# Variants of a minibinder against the glycerol operon regulatory protein

The target is the glycerol operon regulatory protein from Tissierellia.

Target sequence, possibly a single domain: MDTLGKVQSVDKALLILKLLADKGREMKLTEISDELDINKSTLHGIISTLKYHGYVDQDGKTQKYRLGLYLIELGEIAARSLDIINITSPIIEQVSQKLRETVHIASLDNFEVVYVNKRESNQSMRIFTSIGSRNPAYCTGVGKAILAFLDDDIINGLIPDKLEQFTPNTITDRQKFKNSLKKIRENGYAFDREEFSVGLTCVAAPIFDSTGKAKYAISVSGPTVRMTEEKVRESIEIIREAALDISRKIGYRD

Starting binder: SREKALKQMRRIERDQKMYMDQYRREIRKSSGAEREVLKEQKKQFNATFERNLAYFQNKADNS

The predicted pose of the binder on its target:
């Protein structure tokens, strides 16, 4: 039962917002009702409240619902309170210009990474990502870079029973995965060669906060065809320096 | 496991189309040595997609 310890109407309201975000298009009430298995009477009450407060909008002609404009305001207010975006923006711009690939800043939330800043490549052929998107930590460079510096007890508690395979290169064996984190800890950087996304390679390094804990990671990501041995070596050096620079700016004392 | 393999194949096919479309556009805009570099990159990238699709097709067939 997914309702233990939750306020049901609040949970349903949040699921409606998540569904609209995931679909990326407007939806009719009946579609939302079917997708979430919420009866129409209950759904109408909840979505009307969301509409009243500006969290959803409704098209006057089609009667379809979409995410509301108030979410933009909330997102901007939340983003302005994050020192990490302001600190990292000039650094990732310089790194992206130098390496000519896309650079990300990510944080760890449970066993997923959340991308919180980026600077896109100025190359004509580039990868596509979204701020706020979430990916599995175990098969991403940024995720592995953070996980490698957590206490073993914490890592053991976070690893799910099954590690889903996204590509033939995904590490799905728990012991092999733990061994890979030990190597990352020794080397100070993580490598993701097509473990999550076919044809994409990334190099990542951890960012430490004032308590010495790995809180974020910085990565450079690009098509594997461009991430040659020479490019990877250069990327490792530059990303590790940038990671240390950011770490010091958020209070890390090495 | 068949259903999960097919899910990954759909994901890979979507990404393949997106990147191949991007390469086609950039090749059309390019010329000379740059065009030849882009054509080779596109070929290698597509081969990687086809290899991964074959992998998951085999998993689906064997599940």
């Amino acid at each position: 039962m997914d309702t233990l310890g939750k306020v049901q109407s609040v949970d349903k309201a949040l699921l409606i917002l998540k569904l609209l975000a995931d679909k990326g298009r407007e939806m009719k009430l009946t579609e939302i009702s079917d997708e979430l298995d919420i009866n129409k009477s209950t759904l109408h009450g909840i979505i009307s409240t969301l509409k009243y407060h500006g969290y959803v909008d409704q098209d006057g002609k089609t009667q379809k619902y979409r995410l509301g404009l108030y979410l933009i305001e909330l997102g901007e207010i939340a983003a302005r309170s994050l020192d990490i975006i302001n600190i990292t923006s000039p650094i990732i711009e310089q790194v992206s210009q130098k390496l000519r690939e896309t650079v990300h800043i990510a944080s760890l939330d449970n066993f997923e990474v959340v991308y919180v800043n980026k600077r896109e490549s100025n190359q004509s052929m580039r990868i596509f990502t979204s701020i706020g998107s979430r990916n599995p930590a175990y098969c991403t460079g940024v995720g592995k870079a953070i996980l490698a510096f957590l206490d073993d007890d914490i890592i053991n508690g976070l690893i799910p029973d099954k590690l889903e395979q996204f590509t033939p290169n995904t590490i799905t064996d728990r012991q092999k995965f733990k061994n890979s984190l030990k190597k990352i800890r020794e080397n100070g950087y993580a490598f993701d060669r097509e473990e999550f996304s076919v044809g994409l390679t990334c190099v990542a390094a951890p960012i430490f906060d004032s308590t010495g804990k790995a809180k974020y990671a910085i990565s450079v990501s690009g098509p594997t065809v461009r991430m040659t041995e020479e490019k990877v070596r250069e990327s490792i050096e530059i990303i590790r320096e940038a990671a240390l620079d950011i770490s010091r700016k958020i209070g890390y004392r090495d | 496991s068949r259903e999960k393999a097919l899910k990954q194949m759909r994901r890979i096919e979507r990404d393949q189309k997106m990147y191949m479309d991007q390469y086609r556009r950039e090749i059309r805009k390019s010329s000379g040595a740059e065009r030849e570099v882009l054509k080779e990159q596109k070929k290698q990238f597509n081969a990687t997609f086809e290899r991964n699709l074959a992998y998951f097709q085999n998993k689906a067939d064997n599940s």

All structures and effects on binding described here are computational predictions, and none has been measured.

1. M18R, in the binder's first helix, is predicted to impair binding. Met18 rests against the target's Phe128, whereas arginine only grazes the target's Glu120, and the binder adopts a different pose. A charged group is probably a poor substitute for a nonpolar one beside this aromatic ring. The starting design remains the baseline, the best design so far.

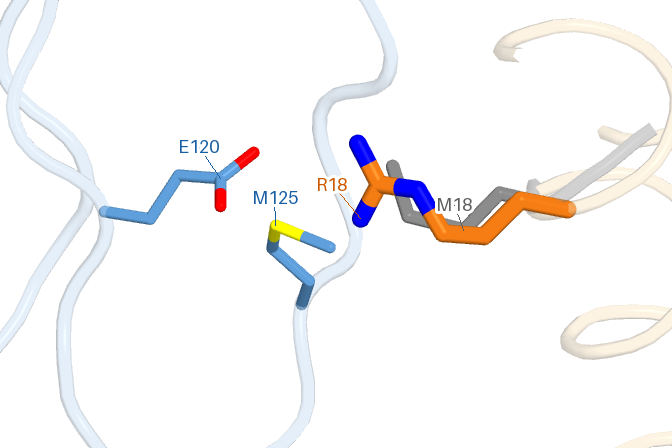
M18R near target Glu120 and Met125, with the old binder laid onto the new pose, the old side chain in gray, the new one in orange and target residues in blue. In every panel, a dashed line is a polar contact in that particular model; the text counts only contacts that most of the models share.

2. T48V, in the second helix, is predicted to be harmless but brings no advantage. Valine replaces threonine's hydroxyl with a methyl group and makes the same glancing contacts with the target's Glu194, Val198 and Gly199. Elsewhere, binder Arg11 gains a hydrogen bond to target Ser197, and binder Phe45 meets target Val225. The baseline keeps Thr48.

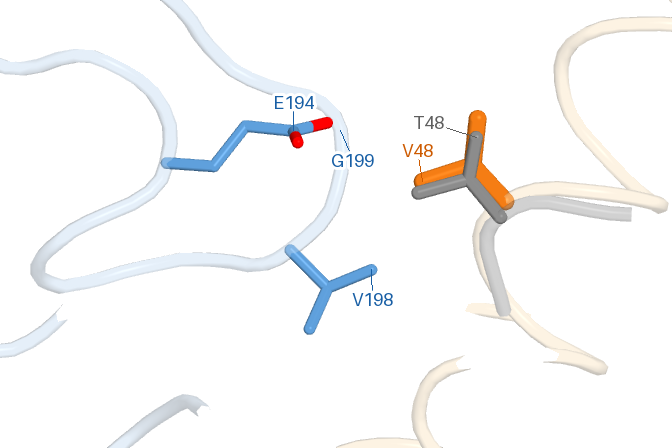
T48V beside target Glu194, Val198 and Gly199.

3. At the same position, T48I is predicted to improve binding. Isoleucine retains threonine's light contacts and also just reaches the target's Thr224 and Val225, while binder Phe45 again settles against Val225. Valine removed the hydroxyl and produced that Phe45 contact without benefit, so isoleucine's extra reach is the likelier explanation. T48I joins the baseline.

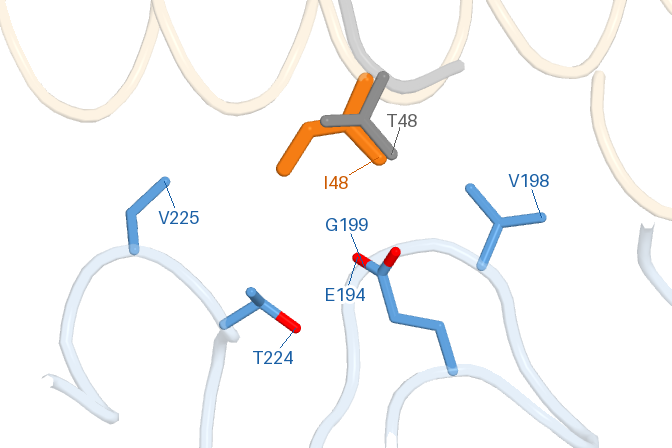
T48I among target Glu194, Val198, Gly199, Thr224 and Val225.

4. F56N, late in the second helix, is predicted to be very harmful. Phe56 lies along the target loop formed by Gln165, Phe166, Thr167 and Pro168, while asparagine finds no lasting partner. Binder Gln41 also loses touch with target Val225 and Arg226. The loop appears to need a broad nonpolar surface that a short amide cannot supply, and Phe56 stays.

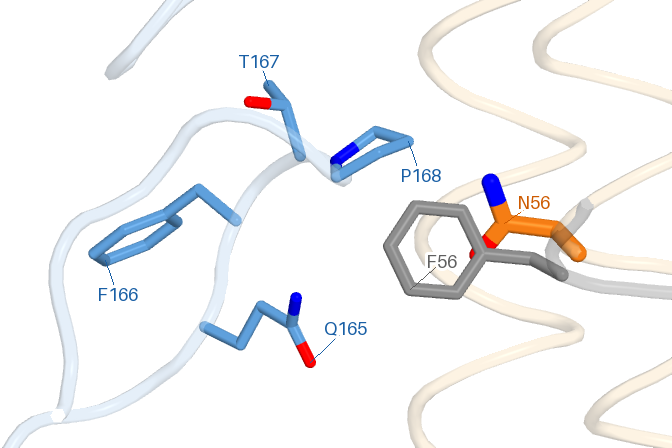
F56N with target Gln165, Phe166, Thr167 and Pro168.

5. The charge reversal R11E, in the first helix, is predicted to impair binding. Arg11 leans on the target's Phe196 and hydrogen-bonds to its backbone; glutamate makes no consistent contact. Binder Met18, Gln41 and Phe56 also lose their respective contacts with target Phe128, Arg226 and Gln165. Arginine's length and ability to donate hydrogen bonds probably both matter, and the mutation is dropped.

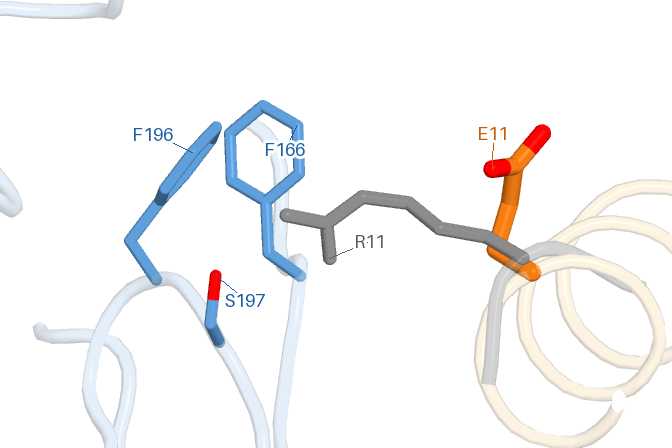
R11E near target Phe166, Phe196 and Ser197.

6. N52A, in the second helix, is predicted to be helpful. Both asparagine and alanine sit against the target's Pro168 and Val198, but a methyl group may fit these nonpolar neighbors more closely and avoid the cost of burying an amide. Binder Arg11 also gains a hydrogen bond to target Ser197, and binder Tyr55 comes to rest against target Gln165. The baseline now carries T48I and N52A.

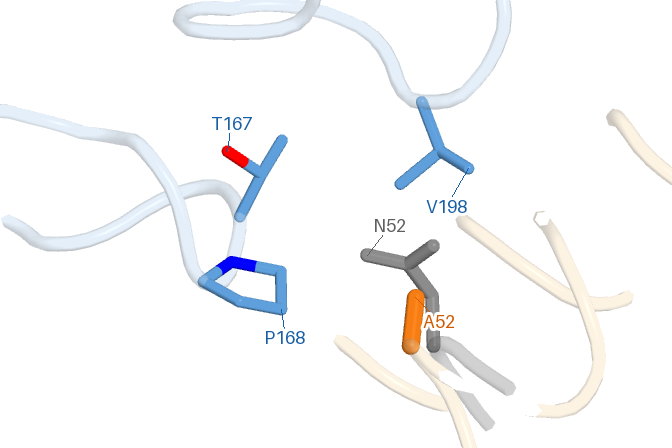
N52A beside target Thr167, Pro168 and Val198.

7. D21S, in the first helix, is predicted to leave binding essentially unchanged. Neither aspartate nor serine keeps in contact with the target, which probably explains why removing the charge matters so little. Asp21 is retained.

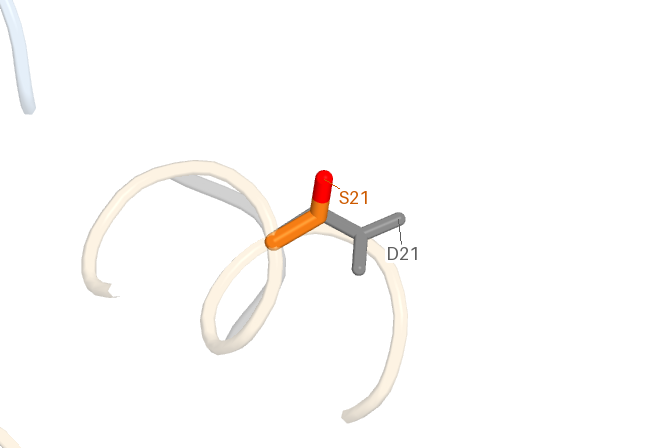
D21S, with no target residue close enough to be drawn.

8. The neighboring mutation Q22H is predicted to be neutral. Gln22 touches the target's Met125 and hydrogen-bonds to the backbone of its Arg126. Histidine keeps the Met125 contact, adds target Phe128 and bonds to the backbone of target Ser124 instead. Binder Tyr19 also engages Phe128, including a backbone hydrogen bond, but binder Arg11 and Phe45 lose their links to target Ser197 and Val225, respectively. These gains and losses may cancel, and the baseline keeps Gln22.

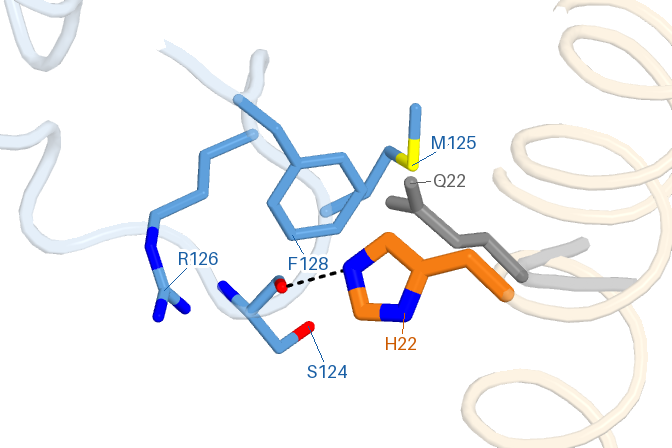
Q22H with target Ser124, Met125, Arg126 and Phe128.

9. F45M, in the second helix, is predicted to improve binding. Phenylalanine contacts the target's Met125, Gly199, Pro223 and Val225. Methionine keeps all but Met125, which also loses its contact with binder Tyr19. The contacts alone do not explain the gain, though a flexible side chain may fit this surface more easily than a rigid ring. F45M joins T48I and N52A in the baseline.

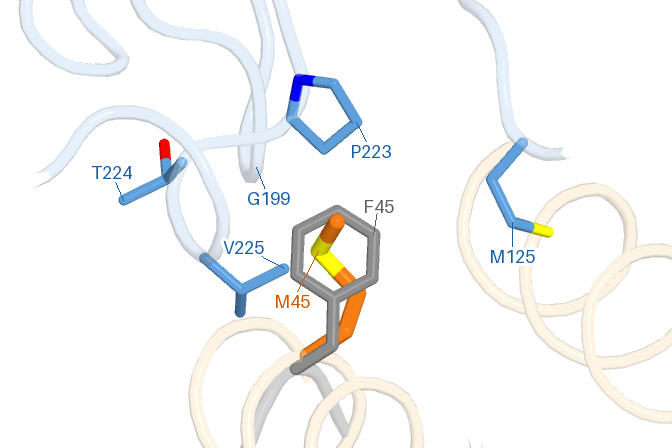
F45M among target Met125, Gly199, Pro223, Thr224 and Val225.

10. K59R, near the end of the second helix, is predicted to be harmless, with no gain. Lysine's hydrogen bond to the target's Gln165 gives way to a faint touch from arginine, suggesting that this bond contributes little. Lys59 stays.

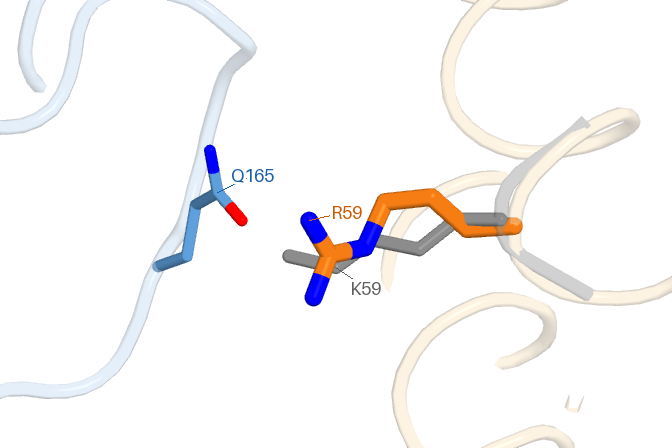
K59R beside target Gln165.

11. In this round, A52L is predicted to impair binding severely. Leucine meets the same target residues as alanine, Pro168 and Val198, but the surrounding contacts shift. Binder Met45, Tyr55 and Phe56 part from target Val225, Gln165 and Pro168, respectively, and new contacts from binder Arg11, Gln41 and Gln44 do not compensate. Alanine ranks above both polar asparagine and nonpolar leucine, so small size is probably what this site favors. Ala52 is kept.

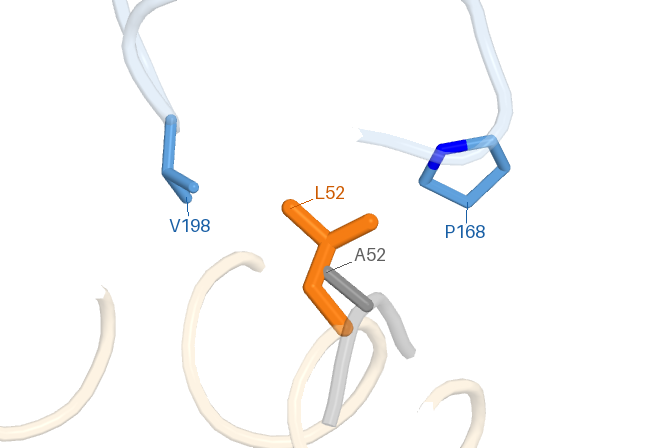
A52L against target Pro168 and Val198.

12. E13R, a charge reversal in the first helix, is predicted to have little effect. Neither side chain engages the target persistently, so the interface seems indifferent to the charge here. The baseline is unchanged.

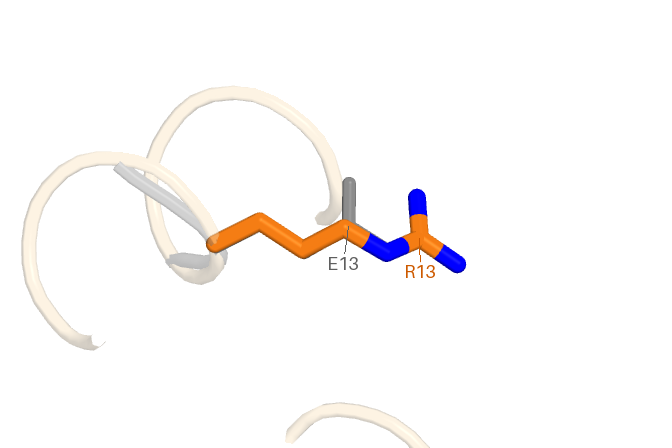
E13R, with no target residue near enough to appear.

13. I48W, in the second helix, is predicted to be strongly harmful. In the current baseline, Ile48 rests against the target's Thr224. Tryptophan presses on both Thr224 and Val225, while binder Phe56 loses contact with target Pro168. Taken with the threonine and valine variants, this suggests a space that isoleucine fills and a bulky indole overfills. Ile48 remains.

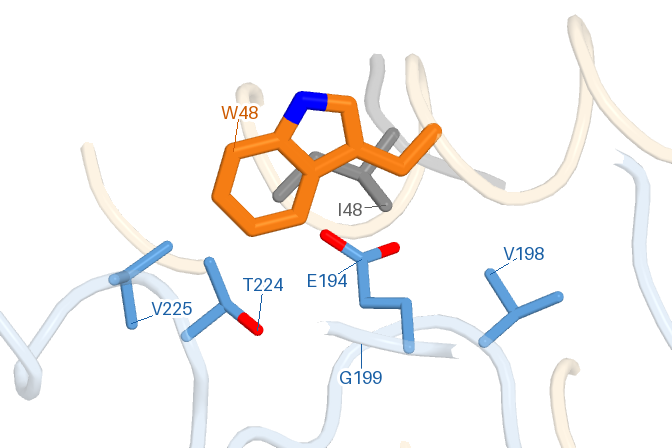
I48W among target Glu194, Val198, Gly199, Thr224 and Val225.

14. Q44G, a turn earlier in that helix, is predicted to be neutral. Glutamine and glycine both merely brush the target's Val225, so the side chain appears dispensable. Binder Gln41 gains a contact with target Arg226, but the mutation is not carried forward.

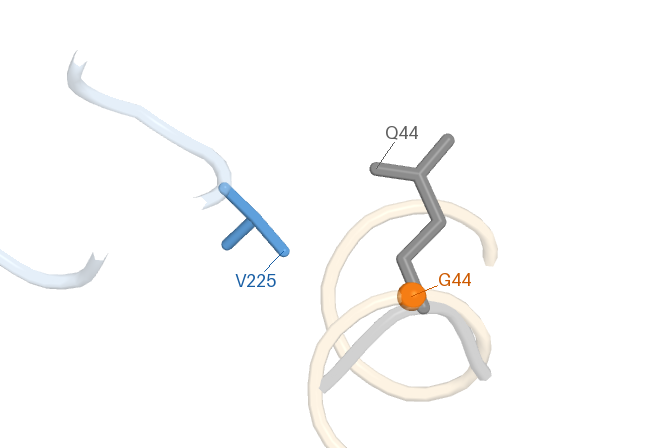
Q44G near target Val225.

15. Q41E, also in the second helix, is predicted to leave binding about the same. Glutamate keeps glutamine's contact with the target's Val225 and adds a salt bridge to the adjacent Arg226. The cost of drawing both charges out of water may offset their attraction. Gln41 is retained.

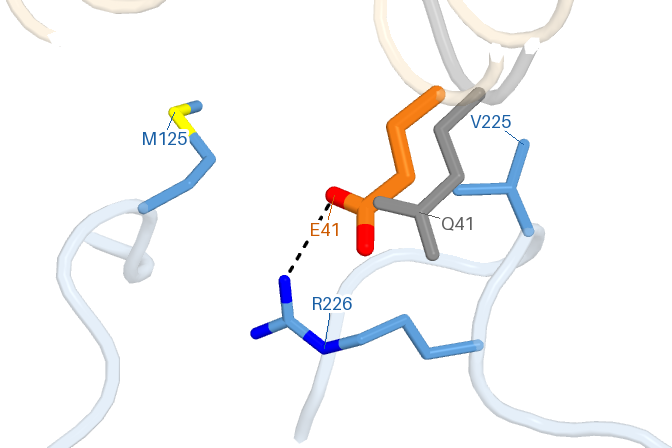
Q41E with target Met125, Val225 and Arg226.

The best design overall is the baseline from round 9, which carries F45M, T48I and N52A and is predicted to bind far better than the starting binder.

Final binder: SREKALKQMRRIERDQKMYMDQYRREIRKSSGAEREVLKEQKKQMNAIFERALAYFQNKADNS

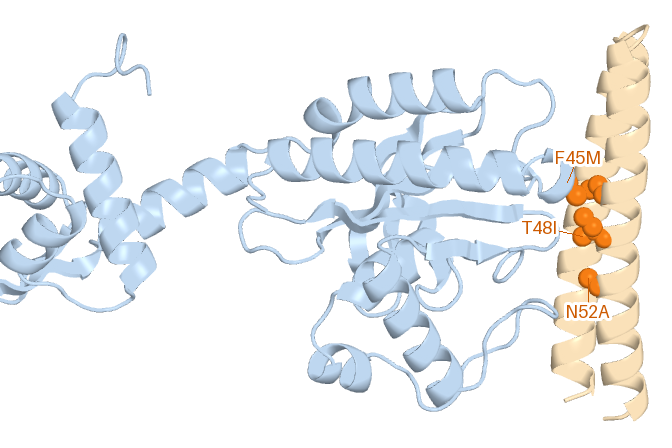
The whole final complex, with the target in pale blue, the binder in pale orange and the side chains that differ from the start as orange spheres.

For this target, the predictions favor a second helix with nonpolar side chains of well-matched size: flexible methionine at 45 against target Gly199, Pro223 and Val225, isoleucine at 48 beside target Thr224, small alanine at 52 against target Pro168 and Val198, and phenylalanine at 56 along the target loop from Gln165 to Pro168. On the first helix, they favor Arg11 for its hydrogen bond to the backbone of target Phe196, and Met18 against target Phe128.

They disfavor leucine's bulk at binder position 52 and tryptophan's at 48, a short polar residue at 56, a negative charge at 11 and a positive one at 18. Binder positions 13, 21, 22, 41, 44 and 59 tolerate the mutations tried without predicted benefit, even where a new salt bridge forms.